Ranking antibody variants against a Clostridium DUF1659 protein

The target is a DUF1659 domain-containing protein from Clostridium: MTESILTRISLEVEYKAGLDKEGKDVFKKQSFIGIKEDASDEALCIIGNSIGDVLDTQIYRVSKGLKYELINL

The starting binder is an antibody Fv with heavy and light variable domains: VH: EVQLVQSGAEVKKPGSSVKVSCKASGGNFRYYAISWVRQAPGQGLEWMGSIIPYFDATNYAQKFQGRVTITADESTSTAYMELSSLRSEDTAVYYCARSNAYSGNLEIWGQGTLVTVSS VL: NFMLTQPHSVSESPGKTVTISCTRSSGNIENYPVYWYQQRPGSAPTTVIYRNDKRASGVPDRFSGSIDSSSNSASLTISGLKTEDEADYYCQSNDYTLQQKVFGGGTKLTVL

Predicted structure:
Amino acid sequence: MTESILTRISLEVEYKAGLDKEGKDVFKKQSFIGIKEDASDEALCIIGNSIGDVLDTQIYRVSKGLKYELINL
Amino acid sequence: EVQLVQSGAEVKKPGSSVKVSCKASGGNFRYYAISWVRQAPGQGLEWMGSIIPYFDATNYAQKFQGRVTITADESTSTAYMELSSLRSEDTAVYYCARSNAYSGNLEIWGQGTLVTVSS
Amino acid sequence: NFMLTQPHSVSESPGKTVTISCTRSSGNIENYPVYWYQQRPGSAPTTVIYRNDKRASGVPDRFSGSIDSSSNSASLTISGLKTEDEADYYCQSNDYTLQQKVFGGGTKLTVL
Repeated sequence: MTESILTRISLEVEYKAGLDKEGKDVFKKQSFIGIKEDASDEALCIIGNSIGDVLDTQIYRVSKGLKYELINL
Repeated sequence: EVQLVQSGAEVKKPGSSVKVSCKASGGNFRYYAISWVRQAPGQGLEWMGSIIPYFDATNYAQKFQGRVTITADESTSTAYMELSSLRSEDTAVYYCARSNAYSGNLEIWGQGTLVTVSS
Repeated sequence: NFMLTQPHSVSESPGKTVTISCTRSSGNIENYPVYWYQQRPGSAPTTVIYRNDKRASGVPDRFSGSIDSSSNSASLTISGLKTEDEADYYCQSNDYTLQQKVFGGGTKLTVL
């Protein structure tokens, strides 16, 4: 019997990081681990957008990542 | 109904340090950016730095890099700003402010803390 | 770093319209959100406008914000001036490259 065990919750933000040589927007991603299991999606959205304030940049996207370990019993 | 309450006025000598506190009541303190902004007498507003308590993530204004330290204590819902190597030009009112995560403005402000640096 | 330049003072009569300018010294102002704050004497600032042209909660619709790309400036416009509008006004924007927040020098509005 195969079971899946949640092993990690991560928060990923995608943000505007300046312009390239042609004047087009450059986007970067940054991931944060150590998210508590009981954090609501609303809390994560607030935290992700608040990161833009600390980075002094515009947050384009906030994403929640879930990683599972698959085990066979 | 979220409020930021700051510590009281301080008088400091040049070369010393000051640590100002900013206690949040209500809301989810750890989720929001807290910024420190100062205003010298008769002068404009000057951003010093910000923190997100949830990750202990900080960003400092270049002018203050190396002299300012911003911290947070989630158990007491309190942010701190410490400014070292004080000079007379550091005499100012120091504000803490909480950002709105979505609109990006400094939405909730403390009452301000006057720090006077005199020889 | 960049600067935001505001007139030192402006004045106008009750019922009239005033515009406070905020000119960005480098980088295209249209690429960076502009915020406007009101500060009365002895008080902390409060938000009037966020993200160029959006009014904060409780702010009357006679306050408006705009961007002019050709002059690389933002404007705060207050119509139907009231004596209660007498305050200092600050614009604020960001520098994504240096990750810095910058305030304008402030404008004292007098309502005569």

The site centres on a helical stretch of the target from Glu42 to Leu55, which includes the nonpolar Ile46, Ile47, Ile51 and Val54 and the acidic Asp53. Target Leu11 and Phe32 come from strands, and loops supply Ile35, Lys36, Asp56, Thr57 and Gln58.

All structures and outcomes here are a model's predictions, and real binding may differ. Binder residues are labelled heavy or light and numbered sequentially along each chain. Each mutant is made from, and compared with, the best design so far, called the working design.

Q: What follows from changing heavy serine 99 to aspartate, heavy tyrosine 102 to phenylalanine and light arginine 51 to lysine? The serine hydrogen-bonds to target Asp53, the tyrosine rests on target Cys45, Ile46 and Asn49, and the arginine grazes target Gln58.

A: The mutant ranks worse, and the model cannot place it reliably. A new negative charge beside target Asp53 may be repelled, but the three changes cannot be judged separately.

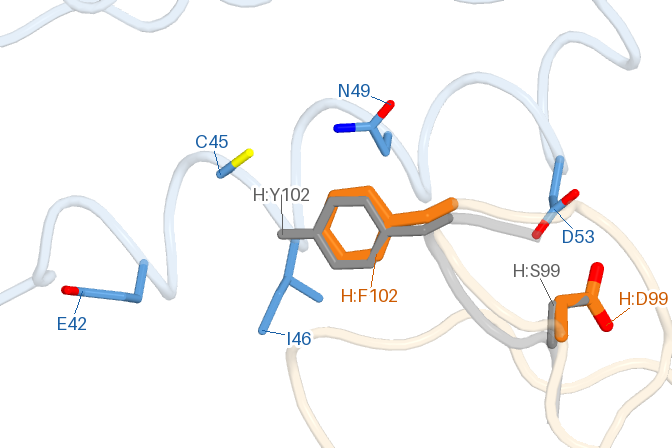
Heavy serine 99 to aspartate and tyrosine 102 to phenylalanine near target Ile46, Asn49 and Asp53, with old side chains gray, new ones orange and target residues blue. The close-ups each come from a single predicted structure, whose polar contacts are dashed; only those that persist from model to model count as bonds in the text.

Q: How does heavy tyrosine 102 to serine fare alone? It removes the ring lying against target Cys45, Ile46 and Asn49.

A: It ranks about the same and is not kept. The serine makes no lasting contact with the target, so the ring apparently contributes little.

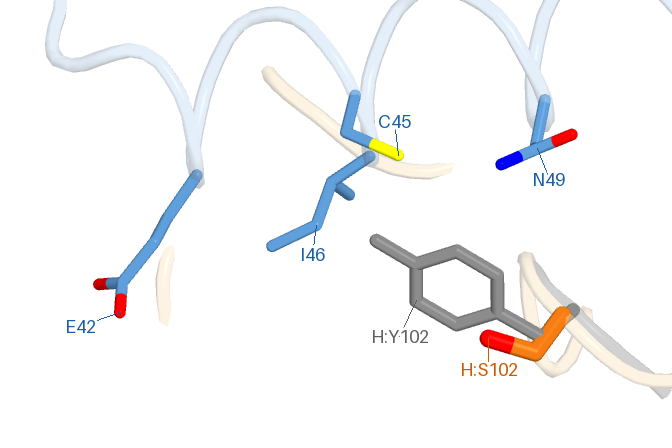
Heavy tyrosine 102 to serine, with target Cys45, Ile46 and Asn49.

Q: What about heavy serine 50 to isoleucine, light glutamine 99 to tryptophan and light lysine 101 to tyrosine? The serine brushes target Val54, the glutamine leans on target Leu55, and the lysine forms salt bridges with target Asp53 and Asp56.

A: Together they are expected to hurt badly, and the binding position becomes uncertain. Losing the positive partner of the aspartates is a plausible cause, as is crowding by the larger side chains.

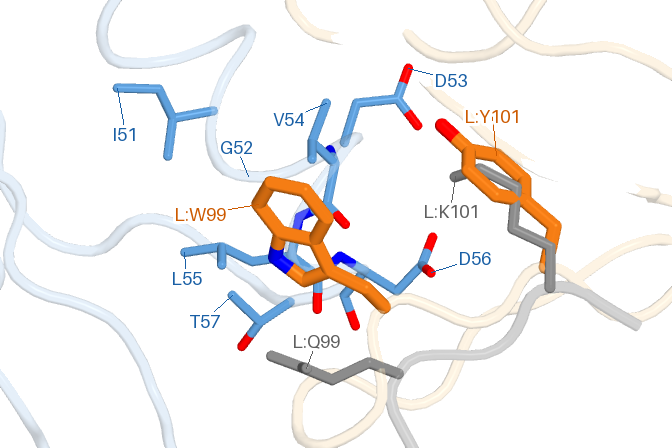
Light glutamine 99 to tryptophan and lysine 101 to tyrosine, overlaid on the earlier pose near target Asp53, Leu55 and Asp56.

Q: Suppose heavy tyrosine 31 goes to leucine, heavy tyrosine 54 to glutamine and heavy alanine 101 to threonine. The first contacts target Ala43 and Ile47, the second contacts target Ile35 and Ile47 and bonds to the Lys36 backbone, and the third meets target Ile46 and Asn49. What happens?

A: This mutant ranks far worse, with no dependable pose. Removing both rings around target Ile47 may cost too much packing, though the threonine could also be responsible.

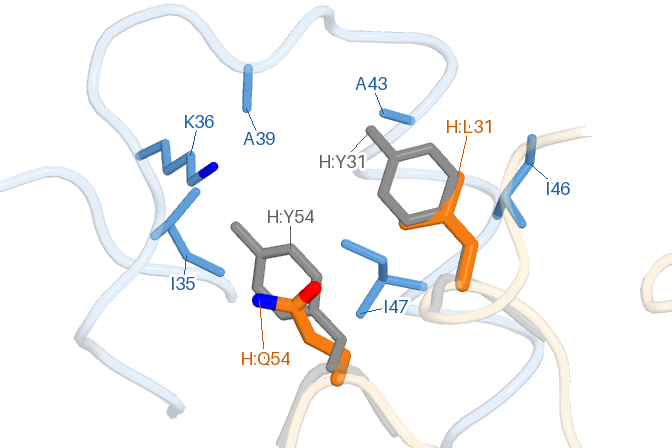
Heavy tyrosine 31 to leucine and tyrosine 54 to glutamine, with target Ile35, Lys36, Ala43 and Ile47.

Q: Heavy Tyr32, in CDR-H1, lies against target Ile46. What does changing this tyrosine to glutamine do?

A: It is expected to hurt, and the new contacts cannot be read with confidence. A flexible, polar amide probably covers the target's isoleucine less well than a broad ring.

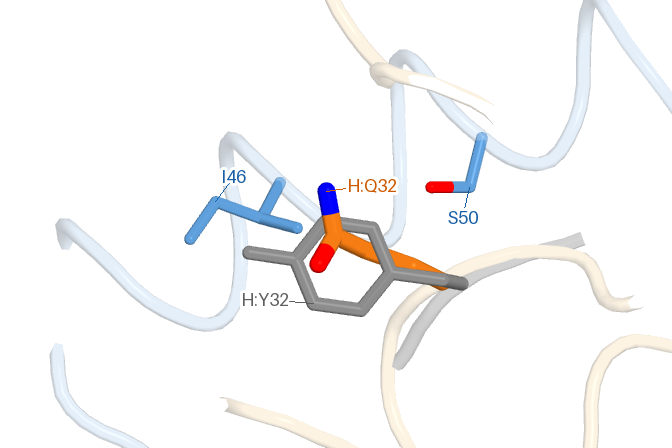
Heavy tyrosine 32 to glutamine, with target Ile46 and Ser50.

Q: And heavy tyrosine 32 to isoleucine, which replaces the ring on target Ile46 with a branched hydrocarbon?

A: This also ranks worse and leaves the pose unsettled. Since polar and nonpolar replacements both lose ground, the tyrosine's shape or reach seems to matter.

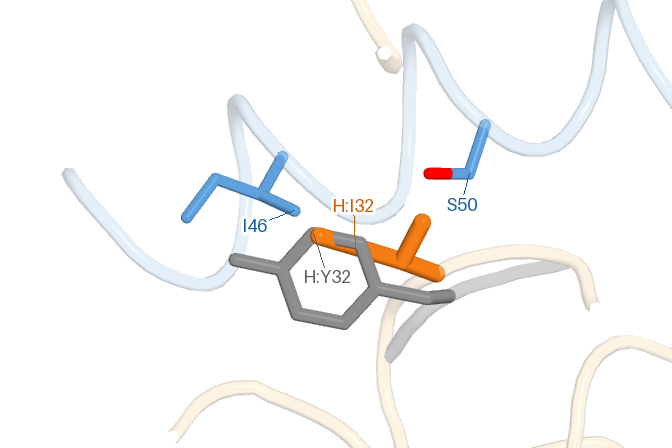
Heavy tyrosine 32 to isoleucine, with target Ile46 and Ser50.

Q: How does heavy tyrosine 31 to aspartate rank? The tyrosine touches target Ala43 and Ile47, and its backbone hydrogen-bonds to target Ser50.

A: It ranks better and becomes the working design. The aspartate gives up target Ala43 but keeps the Ile47 contact and the backbone bond. Elsewhere, heavy Arg30 settles against target Lys36, heavy Ser50 against target Val54, and heavy Ile52 against target Ile47. The aspartate may let the loops sit closer, and its charge may offset the nearby positive residues.

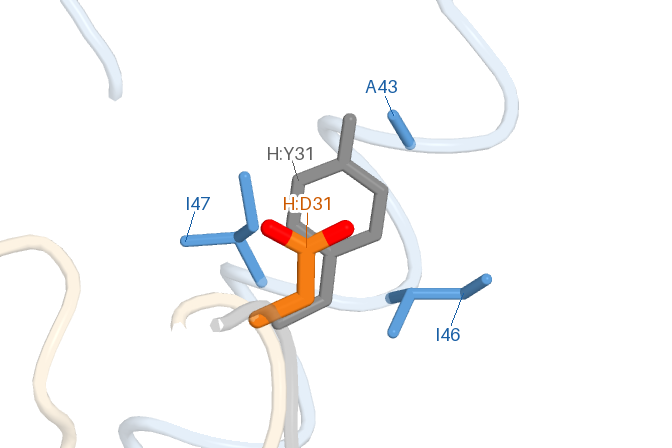
Heavy tyrosine 31 to aspartate, with target Ala43, Ile46 and Ile47.

Q: What comes of heavy tyrosine 32 to isoleucine, heavy tyrosine 102 to isoleucine and light glutamine 100 to arginine? Both tyrosines contact target Ile46, while the glutamine now only skims target Asp56.

A: The combination ranks far worse and cannot be placed with confidence. Heavy Ile32 is already unfavourable alone, so it probably explains part of the drop.

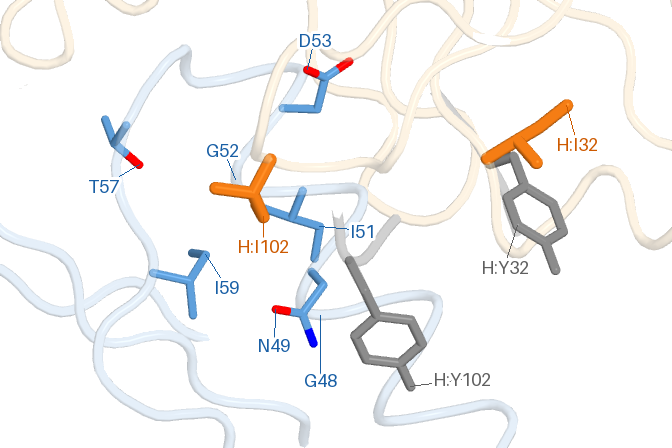
Heavy tyrosines 32 and 102 to isoleucine, overlaid on the earlier pose, with target Asn49, Ile51 and Asp53.

Q: Heavy Phe55, in CDR-H2, sits among target Leu11, Phe32, Ile35, Ile47 and Ile51. What is the effect of changing this phenylalanine to lysine?

A: It is expected to hurt greatly, and no reliable pose emerges. The pocket is lined with nonpolar side chains, so lysine would likely have to shed water and bury its charge without a partner, while filling the space less well than a ring.

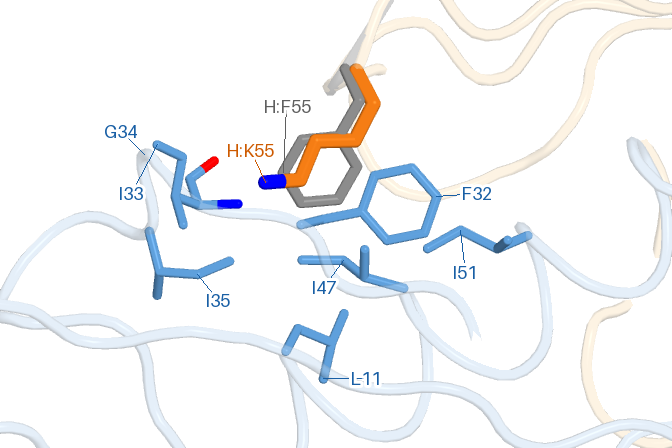
Heavy phenylalanine 55 to lysine, overlaid on the earlier pose among target Leu11, Phe32, Ile35, Ile47 and Ile51.

Q: What does shortening light glutamine 99 to asparagine do? In the working design, the glutamine rests on target Leu55 and hydrogen-bonds to its backbone.

A: The mutant ranks worse. Asparagine still touches target Leu55 but loses the bond, probably because its amide sits one carbon short. Light Asn94 also loses its bond to target Asp56, and heavy Ser50 and Ile52 lose their packing on target Val54 and Ile47, respectively.

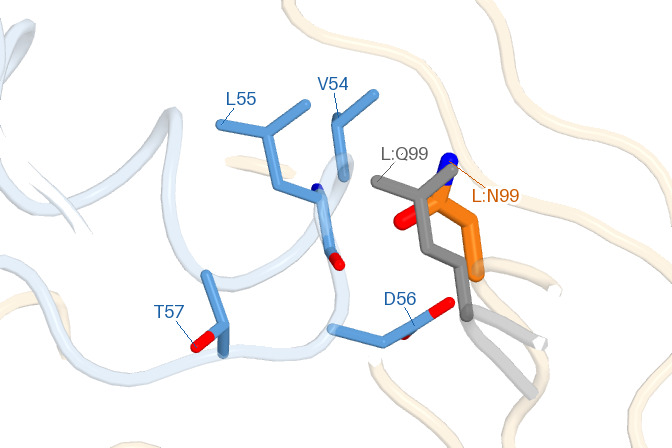
Light glutamine 99 to asparagine, with target Val54, Leu55, Asp56 and Thr57.

Q: How do heavy tyrosine 102 to aspartate, heavy glycine 104 to phenylalanine and light tyrosine 96 to leucine fare together? The heavy tyrosine meets target Cys45, Ile46 and Asn49, the glycine just reaches target Asp53, and the light tyrosine covers target Asp56, Thr57 and Gln58.

A: They rank far worse, leaving no trustworthy contacts to inspect. A ring may not fit where the glycine sits, and leucine may cover the target loop poorly, but neither idea is tested alone.

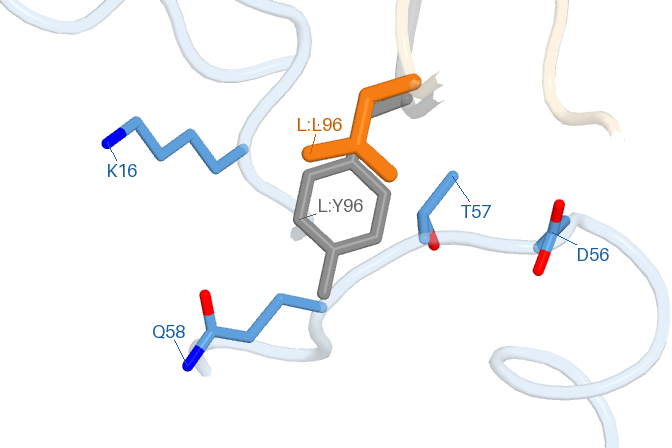
Light tyrosine 96 to leucine, overlaid on the earlier pose near target Lys16, Asp56, Thr57 and Gln58.

Q: What about heavy isoleucine 51 to phenylalanine, heavy alanine 101 to histidine and light glutamine 100 to lysine? The alanine sits against target Ile46, while the isoleucine and glutamine make only glancing contact with target Val54 and Asp56, respectively.

A: This set is expected to hurt severely, and its placement is unclear. Histidine may be too bulky beside the helix, or phenylalanine may distort CDR-H2, but the cause remains open.

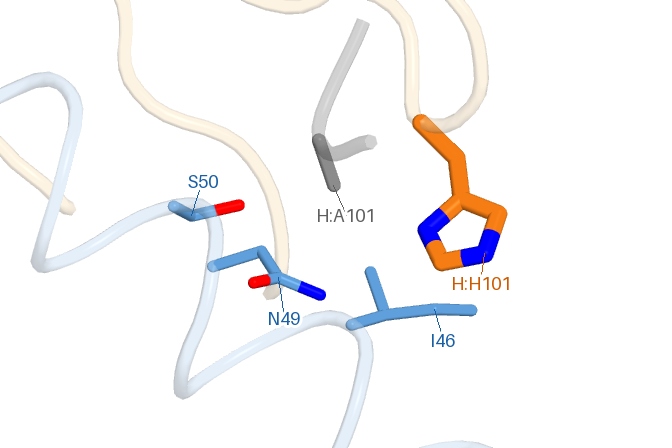
Heavy alanine 101 to histidine, with target Ile46, Asn49 and Ser50.

Q: Heavy Ala57 only brushes target Val54. What follows from changing this alanine to leucine?

A: The change is expected to help and joins the working design. Leucine reaches target Phe32 and Leu55. It likely extends the nonpolar patch around heavy Phe55, covering surface that a methyl group cannot reach.

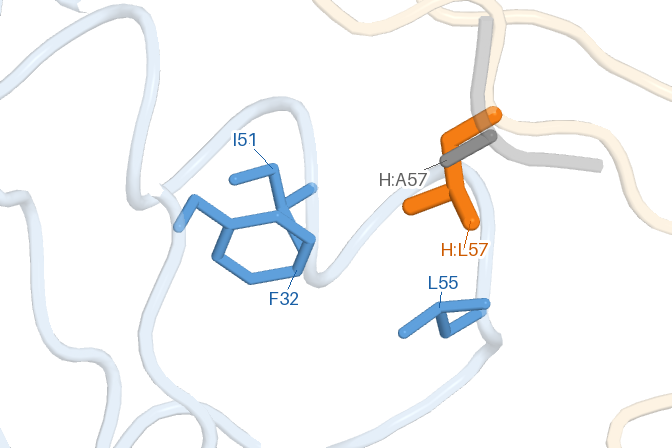
Heavy alanine 57 to leucine, with target Phe32, Ile51 and Leu55.

Q: How do heavy arginine 30 to phenylalanine, heavy isoleucine 52 to leucine and heavy serine 99 to isoleucine rank together? The arginine lies against target Lys36, the isoleucine contacts target Ile47, Ser50, Ile51 and Val54, and the serine touches target Asp53.

A: They rank better, and all three are carried forward. Heavy Phe30 rests on target Lys36, heavy Leu52 keeps the old contacts except target Ile47, and heavy Ile99 stays against target Asp53. Heavy Ala33 gains contact with target Asp53 and Val54, and heavy Leu57 with target Ile51, while heavy Asn59 loses its packing on target Val54. Relief of the repulsion between arginine and lysine is a plausible reason, though no single change can be credited.

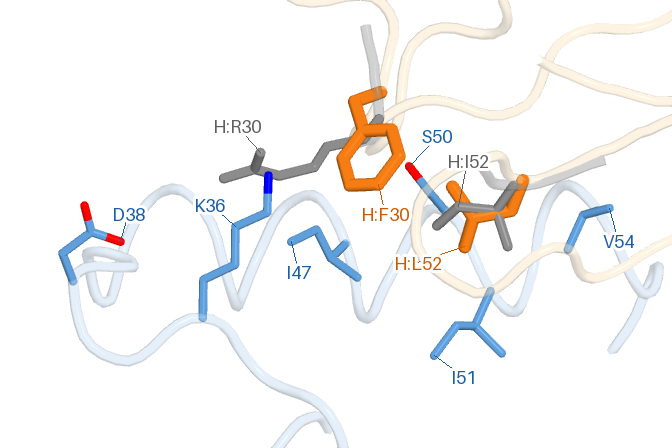
Heavy arginine 30 to phenylalanine and isoleucine 52 to leucine, with target Lys36, Ile47, Ser50, Ile51 and Val54.

Q: What does heavy asparagine 100 to glycine do? The asparagine, in CDR-H3, grazes target Asp53.

A: The ranking hardly moves, so the asparagine stays. Glycine makes the same faint contact, suggesting that this side chain matters little to the interface.

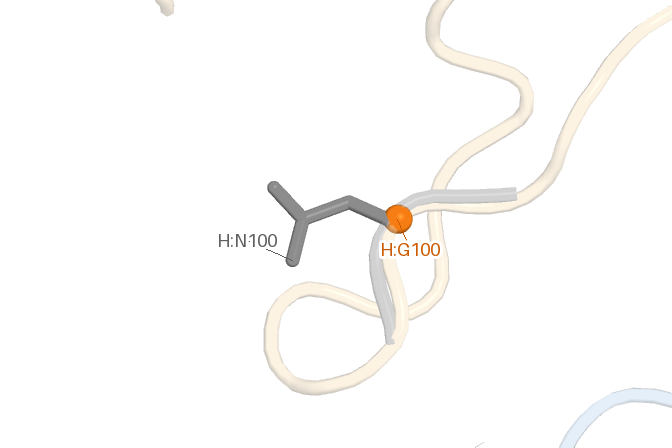
Heavy asparagine 100 to glycine, with no target residue close enough to draw.

Q: And heavy tyrosine 102 to valine? The ring still lies on target Cys45, Ile46 and Asn49.

A: This mutant ranks about level and is not adopted. Valine only just reaches target Asn49, and heavy Leu57 loses contact with target Ile51. As with serine here, the result suggests that the ring is dispensable.

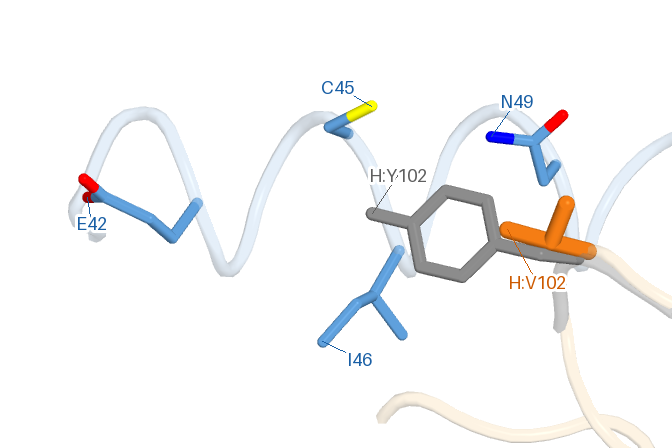
Heavy tyrosine 102 to valine, with target Cys45, Ile46 and Asn49.

Q: What comes of heavy leucine 52 to methionine, light asparagine 94 to lysine and light glutamine 100 to asparagine? The leucine contacts target Ser50, Ile51 and Val54, light Asn94 hydrogen-bonds to target Asp56, and the glutamine skims that same aspartate.

A: The mutant ranks far worse, despite new contacts. Heavy Met52 adds target Ile47, light Lys94 forms a salt bridge with target Asp53 and touches Asp56, and the backbone of light Asn100 bonds to target Asp56. The bond from light position 94 is gone, however, and target Val54 loses its packing with heavy Ala33, Ser50 and Leu57 while regaining heavy Asn59. A looser fit around that valine may outweigh the gains, though the contacts do not fully explain so large a drop.

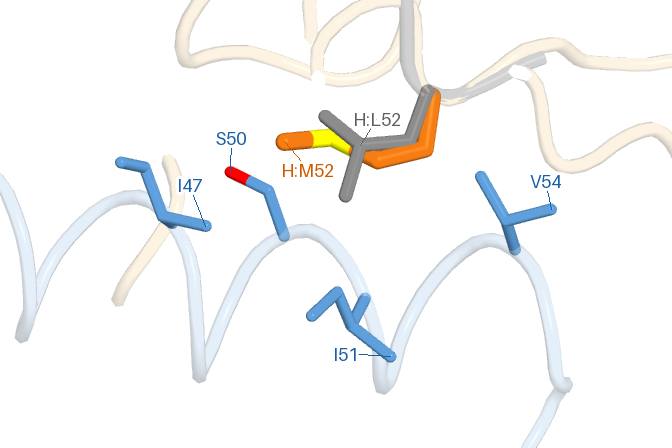
Heavy leucine 52 to methionine, with target Ile47, Ser50, Ile51 and Val54.

The best design carries five changes, all in the heavy chain: arginine 30 to phenylalanine, tyrosine 31 to aspartate, isoleucine 52 to leucine, alanine 57 to leucine and serine 99 to isoleucine. It ranks far better than the start, and its interface is predicted with confidence.

Its sequence is: VH: EVQLVQSGAEVKKPGSSVKVSCKASGGNFFDYAISWVRQAPGQGLEWMGSILPYFDLTNYAQKFQGRVTITADESTSTAYMELSSLRSEDTAVYYCARINAYSGNLEIWGQGTLVTVSS VL: NFMLTQPHSVSESPGKTVTISCTRSSGNIENYPVYWYQQRPGSAPTTVIYRNDKRASGVPDRFSGSIDSSSNSASLTISGLKTEDEADYYCQSNDYTLQQKVFGGGTKLTVL

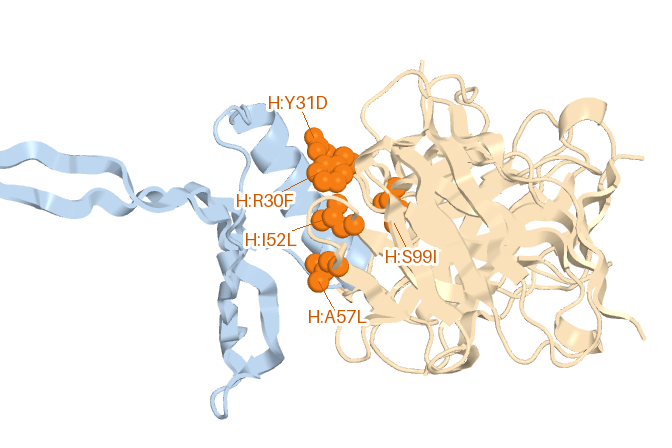
The whole final complex, with the target pale blue, the binder pale orange and the side chains that differ from the start as orange spheres.

Against this target, the predictions favor a nonpolar core built on CDR-H2. Heavy Phe55 fills the pocket of target Leu11, Phe32, Ile35, Ile47 and Ile51, heavy Leu57 extends the cover to target Leu55, and heavy Leu52, Ala33 and Ser50 close around target Val54. In CDR-H1, they favor tyrosine at heavy 32 against target Ile46 and aspartate over tyrosine at heavy 31. Heavy Phe30, Leu52, Tyr54 and Ile99 also belong to the best design, but are tested only in combinations.

At the polar edge, the favored design uses light Gln99 to reach the backbone of target Leu55, and meets target Asp56 with hydrogen bonds from heavy Asn59 and light Asn94, the positive charge of light Lys101 and the ring of light Tyr96. Heavy positions 100 and 102 appear tolerant of smaller residues.

The predictions disfavor lysine in the nonpolar pocket, loss of the ring at heavy 32 and a shorter amide at light 99. Less certainly, because the changes come in groups, they disfavor an acid beside target Asp53, bulky residues at heavy 101 and 104, loss of light Lys101, and new polar contacts that come at the cost of packing around target Val54.